The target was a DUF1062 domain-containing protein from Anaerocolumna, possibly a single domain of it.

Target sequence: MQKTILWEIVPLNQPTITKNCSKCSTKCTFITTGNFRINANQSKVDVWLIYQCRKCKTTWNMSILSRVNPTSIPPDLYRKFLCNDEELARKYAFDANIHAQNNVNLDYEEVEYEVSGDIIRLTDLNESIQVQLRSNYPMDIRVDKILSRKLGISRSSIKRLGLCGKIIINNEKEIWKTTLCNDLIITILP

Starting minibinder: GDEAEIRRDIRDNLIYGFQYLLQHKGDELSDEDKKEMEDLIKLLEAHPDGDPEVNKAAREKLKEQN

Folding the sequences together gives this model.
């Protein structure tokens, strides 16, 4: 009999970006402030998410909405921009597409996370287990690293178990190369 | 510096948010809520560089409007 358990990946902070800082005159790490800047002049709305250079604190504004009609913005969304809603700011901070539109790429190197859910003891398996791996925010994080942390074995052991068919991701992917871009099903065989 | 810029942005967003609600959603607001929003606008305006505690209180009020 195959059991299914849920593991949730919960980020504890946000990704960063690397870009040239005009004040430092070199490439620097920028960190989201979690705050939006809004301009509503002449019946058009602009919204930016504010980033700040880690070293000199100068700001850089990442465009979220540009010259949109206020009536085209759902009222709940607009209020969330105006009050700097934490969940909304976090959602945009993880949005790889909007970062690419602003000519920057997300860096997940410093993102810390927790993995919740039941512990699996590999030595106690009598039957296959399916693990549903889920995150509320898209993250480009290697799945073998998550498995290594949660199962308490090395990433090379994870690769070995994948090669011998004891750990399978979606039946069609090499597990040592897989990143967490979507919900995943991981099958672990005894 | 840049910390004051962020405080001012938060303040300005909140003022604009309350002004927007009063202008466009006034019929949906109680007289008590209108008065509170008007008082919060005055408090926010009294702090041109933004005050963290006033910003925090105003933000909580604006969040309650859904």
């Amino acid at each position: 009999m195959q059991k299914t358990i849920l593991w949730e990946i919960v980020p504890l902070n946000q990704p960063t970006i690397t870009k040239n800082c005009s004040k430092c005159s070199t490439k620097c790490t920028f960190i989201t402030t979690g705050n939006f800047r809004i301009n509503a002049n002449q019946s058009k709305v602009d919204v930016w998410l504010i980033y700040q250079c880690r070293k000199c604190k100068t700001t850089w504004n990442m465009s979220i909405l540009s010259r949109v009609n206020p009536t085209s913005i759902p009222p709940d969304l607009y209020r969330k921009f105006l009050c700097n809603d934490e969940e909304l700011a976090r959602k945009y901070a993880f949005d790889a597409n909007i970062h690419a539109q602003n000519n920057v790429n997300l860096d997940y190197e410093e993102v810390e996370y927790e993995v919740s859910g039941d512990i699996i003891r590999l030595t106690d398996l009598n039957e296959s287990i399916q693990v549903q791996l889920r995150s509320n925010y898209p993250m480009d994080i290697r799945v073998d690293k998550i498995l290594s942390r949660k199962l308490g074995i090395s990433r090379s052991s994870i690769k070995r178990l994948g090669l011998c068919g004891k750990i399978i991701i979606n039946n069609e992917k090499e597990i040592w190369k897989t990143t967490l871009c979507n919900d995943l099903i991981i099958t672990i065989l005894p | 510096g840049d910390e004051a810029e962020i405080r001012r942005d938060i303040r300005d967003n909140l003022i604009y948010g309350f002004q927007y609600l009063l202008q466009h959603k006034g019929d949906e607001l109680s007289d008590e809520d209108k008065k509170e929003m008007e008082d919060l606008i005055k408090l926010l305006e009294a702090h041109p560089d933004g005050d963290p505690e006033v910003n925090k209180a105003a933000r909580e009020k604006l969040k309650e409007q859904n």

All structures and changes in binding described here were computed predictions, not experimental observations.

## Variant 1: L21Y

After L21Y, the binder was predicted to hold the target more loosely than the starting design did. Leu21, in the binder's first helix, had made no consistent contact, and with tyrosine there the complex could not be modelled reliably, leaving the cause unclear. The starting design remained the current lead.

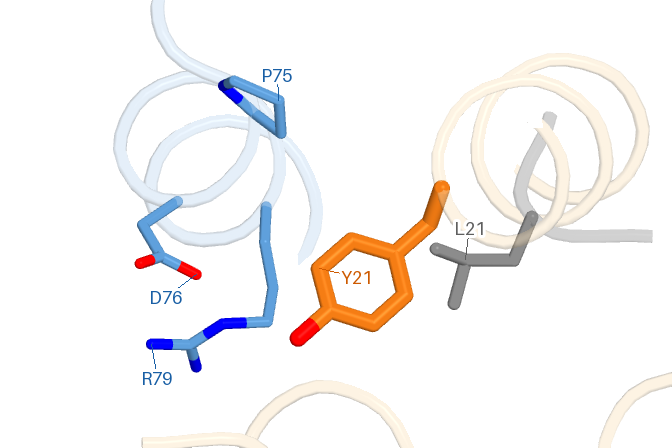
L21Y near target Pro75, Asp76 and Arg79, with the old side chain gray, the new one orange and target residues blue. Only one of the repeated predictions is pictured each time, with dashes for its possible hydrogen bonds; the text counts only contacts that most of the models share.

## Variant 2: R59K

The R59K variant was predicted to bind more tightly than the current lead. Arg59, in the binder's third helix, had hydrogen-bonded to the backbone of target Cys83 and Asn84. Lysine kept the Asn84 bond and formed a salt bridge with target Glu86, as did binder Lys63. This charge pairing probably helped, and R59K was carried forward.

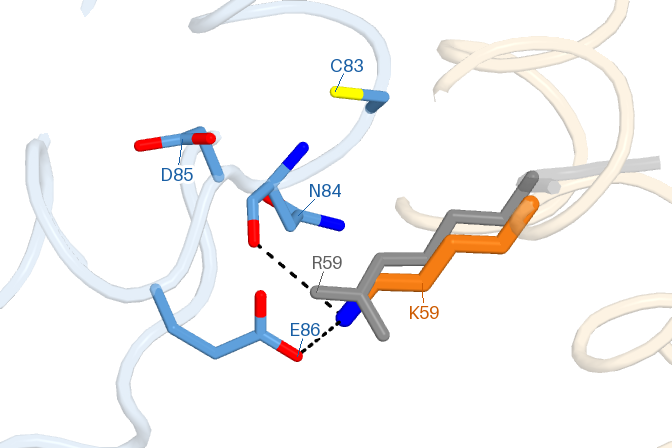
R59K beside target Cys83, Asn84, Asp85 and Glu86.

## Variant 3: L21Y with Lys59 present

The modelled grip tightened when L21Y was added to the current lead. Both leucine and tyrosine only grazed target Arg79, but binder Asn13 gained a hydrogen bond to the backbone of target Ile38, and binder Tyr16 settled against Ile38 and Asn39. Binder Asp2, Glu5 and Ile10 each lost a contact.

The benefit therefore seemed indirect, and the contacts did not explain why this substitution had fared differently alongside Arg59. L21Y was retained.

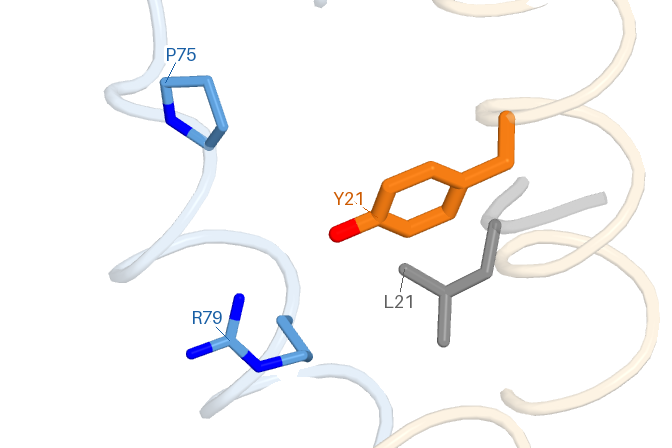
L21Y near target Pro75 and Arg79.

## Variant 4: K59Y

With K59Y, engagement with the target was expected to be severely impaired. In the current lead, Lys59 lay against target Cys83 and hydrogen-bonded to its backbone. Tyrosine gave no dependable arrangement, suggesting that this site preferred a flexible, positively charged donor to a rigid ring. Lys59 stayed.

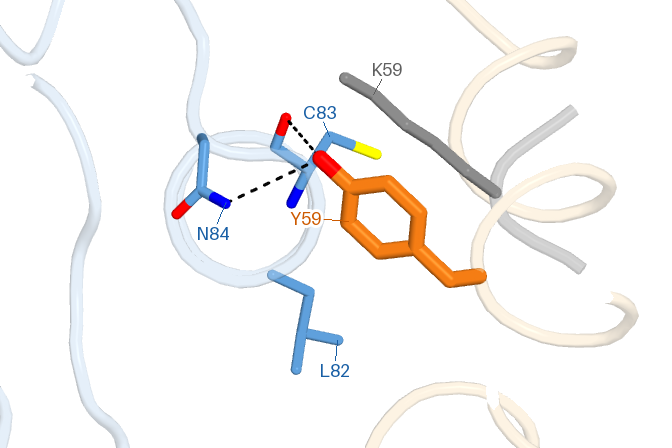
K59Y beside target Leu82, Cys83 and Asn84.

## Variant 5: I6V

With I6V, the modelled binder appeared to bind far less tightly. Ile6, in the first helix, had only brushed target Asn35 and Gln52, yet removing one methylene group left the placement uncertain. Such light contacts did not account for so large a loss. Isoleucine was kept.

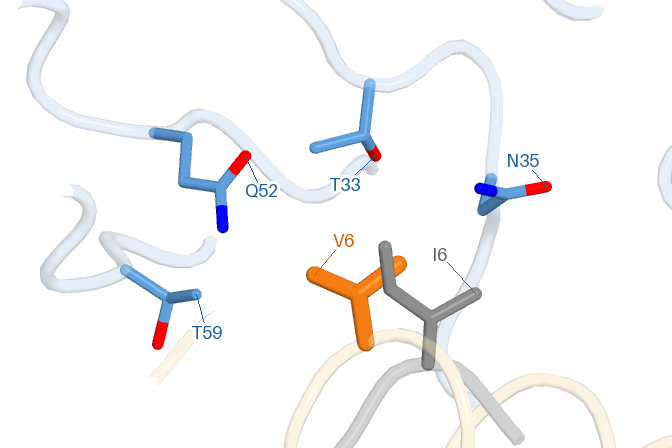
I6V among target Thr33, Asn35, Gln52 and Thr59.

## Variant 6: G17A and K25L

The G17A/K25L variant was predicted to lower affinity sharply. In the first helix, Ala17 pressed on target Leu82, which glycine had scarcely reached, while Leu25 gave up the lysine's contact with target Pro75. The Asn13 bond to target Ile38 and the Tyr16 contacts with Ile38 and Asn39 also disappeared. Neither substitution could be blamed individually, and both were dropped.

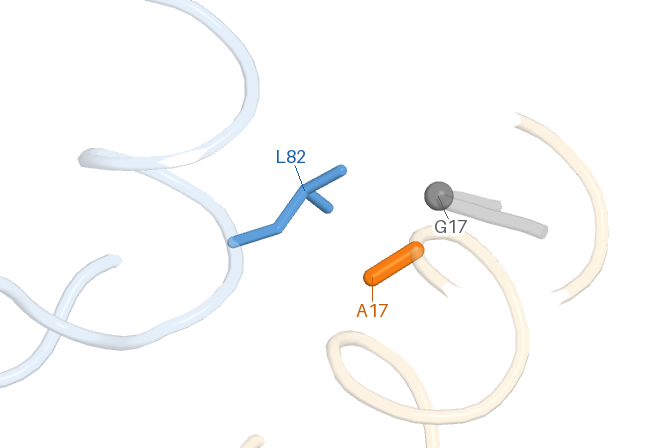
G17A next to target Leu82.

## Variant 7: Q65L

After Q65L, the binder was predicted to hold on much more loosely. Residue 65, in the binder's terminal loop, kept its backbone hydrogen bond to target Arg79, so its own contacts offered no explanation. Farther away, Asn13 lost its bond to target Ile38 and Tyr16 left target Asn39. Gln65 was retained.

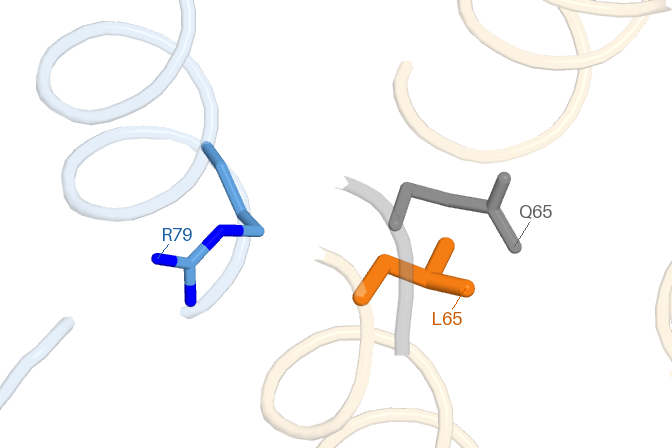
Q65L next to target Arg79.

## Variant 8: E5Y

Taken alone, E5Y was expected to weaken binding greatly. Glu5, in the first helix, had formed a salt bridge with target Arg37 and both touched and hydrogen-bonded to target Thr59. No credible complex emerged with tyrosine, plausibly because a neutral ring could not replace the carboxylate. The current lead stood.

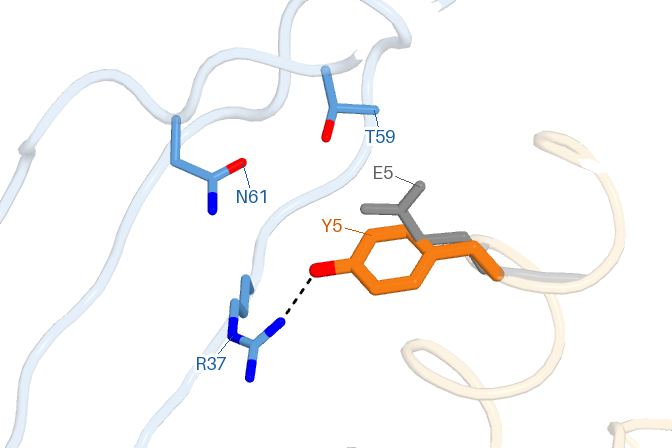
E5Y near target Arg37, Thr59 and Asn61.

## Variant 9: Y21H

The computed grip of the Y21H variant loosened markedly. Histidine lost the tyrosine's faint contact with target Arg79. The Asn13 bond to target Ile38 and the Tyr16 contact with Asn39, both of which had arrived with Tyr21, also vanished. Position 21 again seemed to influence how the first helix sat, and tyrosine stayed.

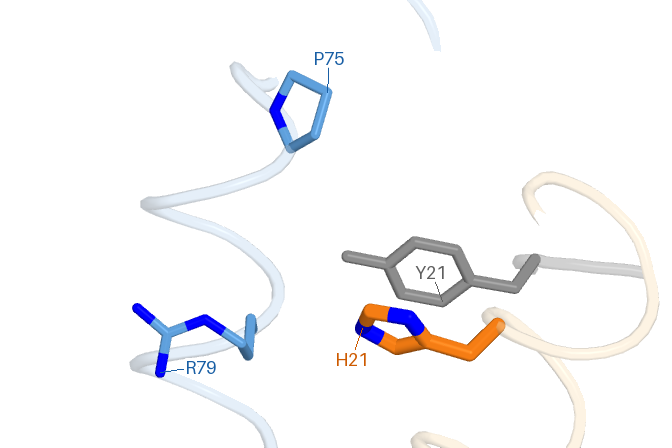
Y21H near target Pro75 and Arg79.

## Variant 10: Y20N

If the binder took on Y20N, its engagement was predicted to suffer. Tyr20, in the first helix, had rested against target Tyr78, which the smaller asparagine hardly reached. Asn13 and Tyr16 lost contacts with the target's Ile38 region, and binder Lys25 approached the like-charged target Arg79. The missing aromatic surface was a likely cause, and Y20N was discarded.

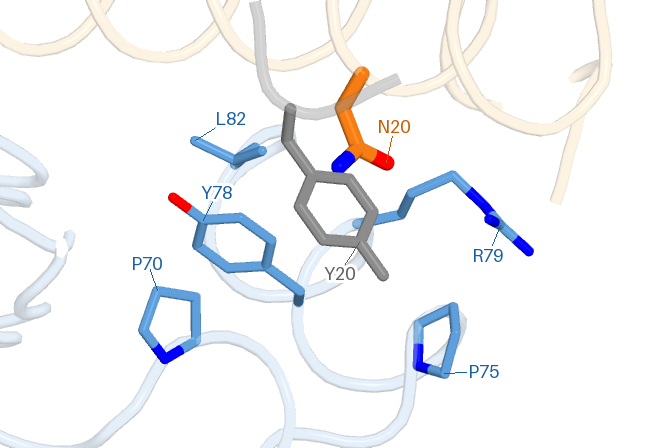
Y20N near target Pro70, Pro75, Tyr78, Arg79 and Leu82.

## Variant 11: L62I

With L62I, binding appeared far weaker in the prediction. Leu62, in the third helix, had leaned on target Cys83, whereas the isoleucine variant could not be placed with confidence. Branching closer to the backbone may have spoiled the fit or the helix, despite similar hydrophobicity. Leucine was kept.

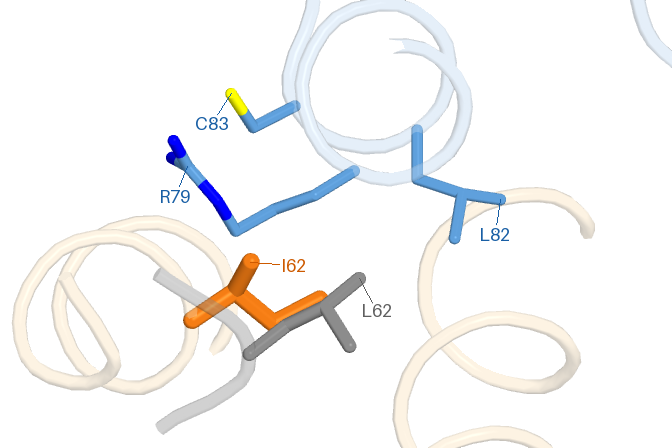
L62I beside target Arg79, Leu82 and Cys83.

## Variant 12: D9A and I10T

The D9A/I10T variant was predicted to enhance affinity. In the first helix, Ala9 surrendered the aspartate's salt bridge with target Arg37 and lightly touched Phe36, Arg37 and Ile50. Thr10 hydrogen-bonded to target Asn84, which isoleucine had merely skimmed. Binder Ile6 gained contact with target Asn35, while Lys59 lost its bond to target Cys83.

Smaller side chains and a well-placed hydroxyl may have suited this surface, although their contributions could not be separated. Both were carried forward.

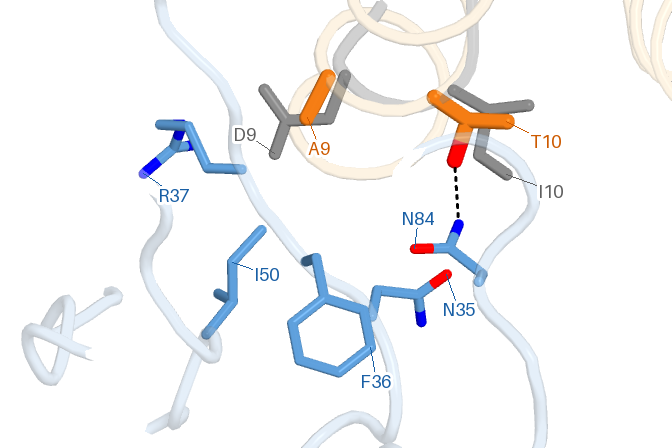
D9A and I10T facing target Asn35, Phe36, Arg37, Ile50 and Asn84.

## Variant 13: I6R

After I6R, the binder's predicted hold was much looser. Ile6 had nestled against target Thr33, Asn35 and Ile50. Arginine instead hydrogen-bonded to Asn35 and the backbone of Gly34 and Asn84, and paired with Glu86. The binder shifted, separating its Asp2 from target Lys57 and breaking the Glu5 bonds to target Arg37 and Thr59. The new polar contacts apparently could not repay those losses, and Ile6 stayed.

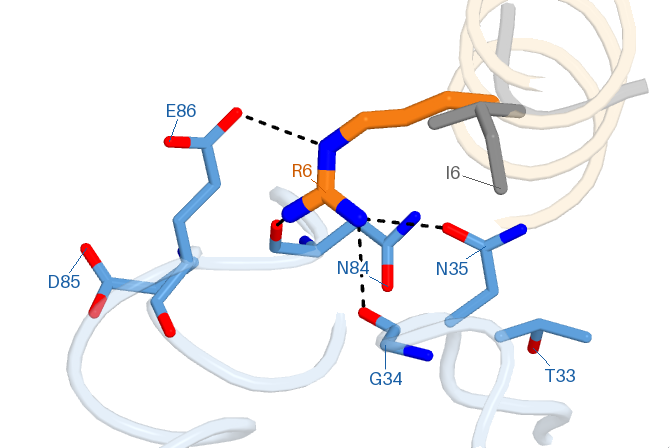
I6R near target Thr33, Gly34, Asn35, Asn84 and Glu86, with the old binder laid onto the new pose.

## Variant 14: Y20V

On its own, Y20V was expected to bind less tightly than the current lead. Valine lost the contact with target Tyr78. Binder Tyr16 hydrogen-bonded to Tyr78 instead but left target Ile38 and Asn39. As with asparagine, a short side chain seemed unable to bridge the gap, so Tyr20 remained.

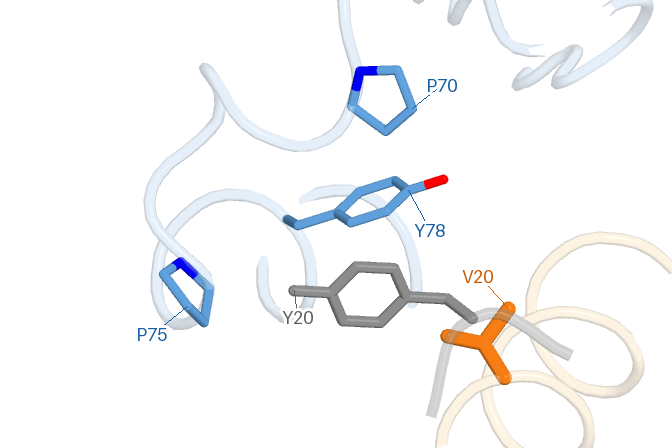
Y20V near target Pro70, Pro75 and Tyr78.

## Variant 15: A9M

With A9M, the modelled grip loosened greatly. Methionine made fuller contact than alanine with target Arg37 and Ile50, but the Glu5 salt bridge to Arg37 and the Tyr16 contact with target Asn39 were lost. The added bulk may have disturbed these neighbors. Ala9 was kept.

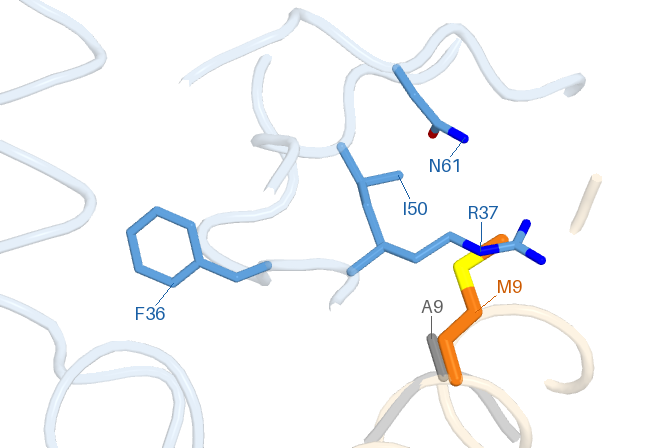
A9M facing target Phe36, Arg37, Ile50 and Asn61.

## Variant 16: K63R

With K63R, engagement was predicted to be roughly preserved. Both residues lay against target Cys83 from the third helix, suggesting that either long, basic side chain could serve. The current lead kept Lys63.

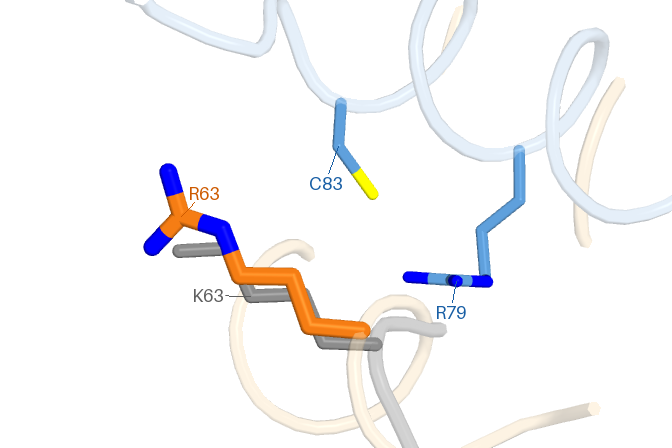
K63R near target Arg79 and Cys83.

## Variant 17: I6R and Q65F

With I6R and Q65F, the modelled binder appeared to bind far less tightly. Arg6 again reached target Gly34, Asn84 and Glu86, and the binder shifted at the expense of the same Asp2 and Glu5 contacts. Phe65 lost the backbone bond to target Arg79. Since I6R alone had caused a large predicted loss, the effect of Q65F remained unclear. Neither was adopted.

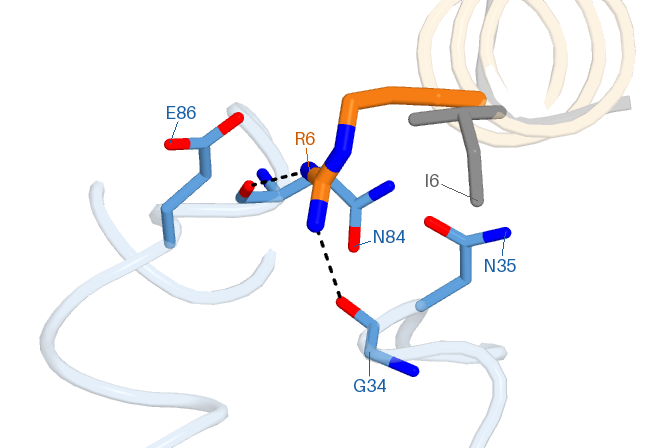
I6R near target Gly34, Asn35, Asn84 and Glu86, with the old binder laid onto the new pose.

## Variant 18: D2L and Q65D

The D2L/Q65D variant was predicted to reduce affinity strongly. At the start of the first helix, Leu2 traded the aspartate's contact with target Lys57 for Thr33 and Gln52, while Asp65 lost the backbone bond to target Arg79. Either change could have been responsible, and both were set aside.

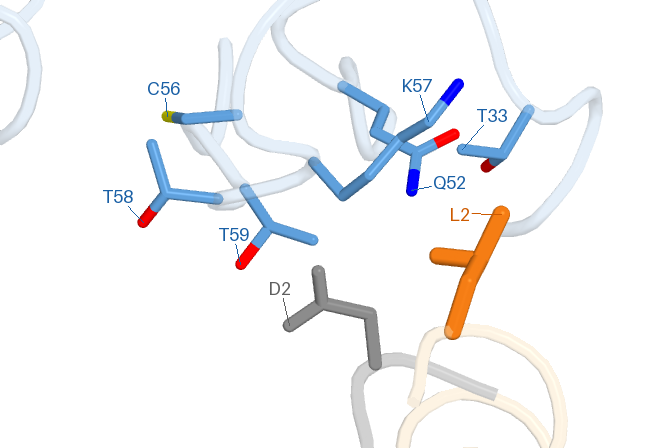
D2L among target Thr33, Gln52, Cys56, Lys57, Thr58 and Thr59.

## What the predictions favored

The best design was variant 12, carrying D9A, I10T, L21Y and R59K. It was predicted to bind far better than the starting design, with a confidently modelled interface.

Final sequence: GDEAEIRRATRDNLIYGFQYYLQHKGDELSDEDKKEMEDLIKLLEAHPDGDPEVNKAAKEKLKEQN

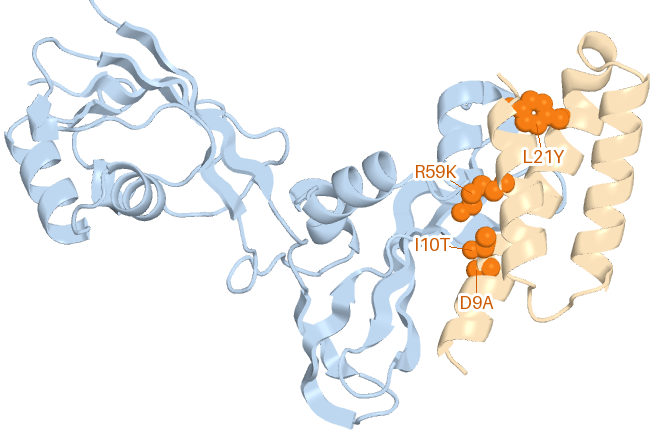
The final complex, with the target pale blue, the binder pale orange and side chains differing from the start as orange spheres.

Along the target's strands, the predictions favored an acidic binder Glu5 for Arg37 and Thr59, with Asp2 near Lys57 and Ile6 against Thr33, Asn35 and Ile50. A small Ala9 was favored together with Thr10, whose hydroxyl could reach target Asn84. Binder Asn13 bonded to the backbone of Phe36 and Ile38, while Tyr16 covered target Ile38 through Asn41. Every variant recorded as losing the Tyr16 contact with Asn39 had weaker predicted binding.

On the target's helical face, the predictions favored aromatic Tyr20 against Tyr78, and Lys59, Leu62 and either lysine or arginine at binder position 63 around Cys83. Binder Lys25 met Pro75, and Gln65 bonded through its backbone to Arg79. Tyr21 helped once Lys59 was present, despite little direct contact.

The predictions disfavored tyrosine at binder positions 5 and 59, valine or arginine at 6, methionine at 9, short side chains at 20, histidine at 21, isoleucine at 62 and leucine at 65. New contacts generally did not pay when they came at the cost of those made by Glu5 or Tyr16.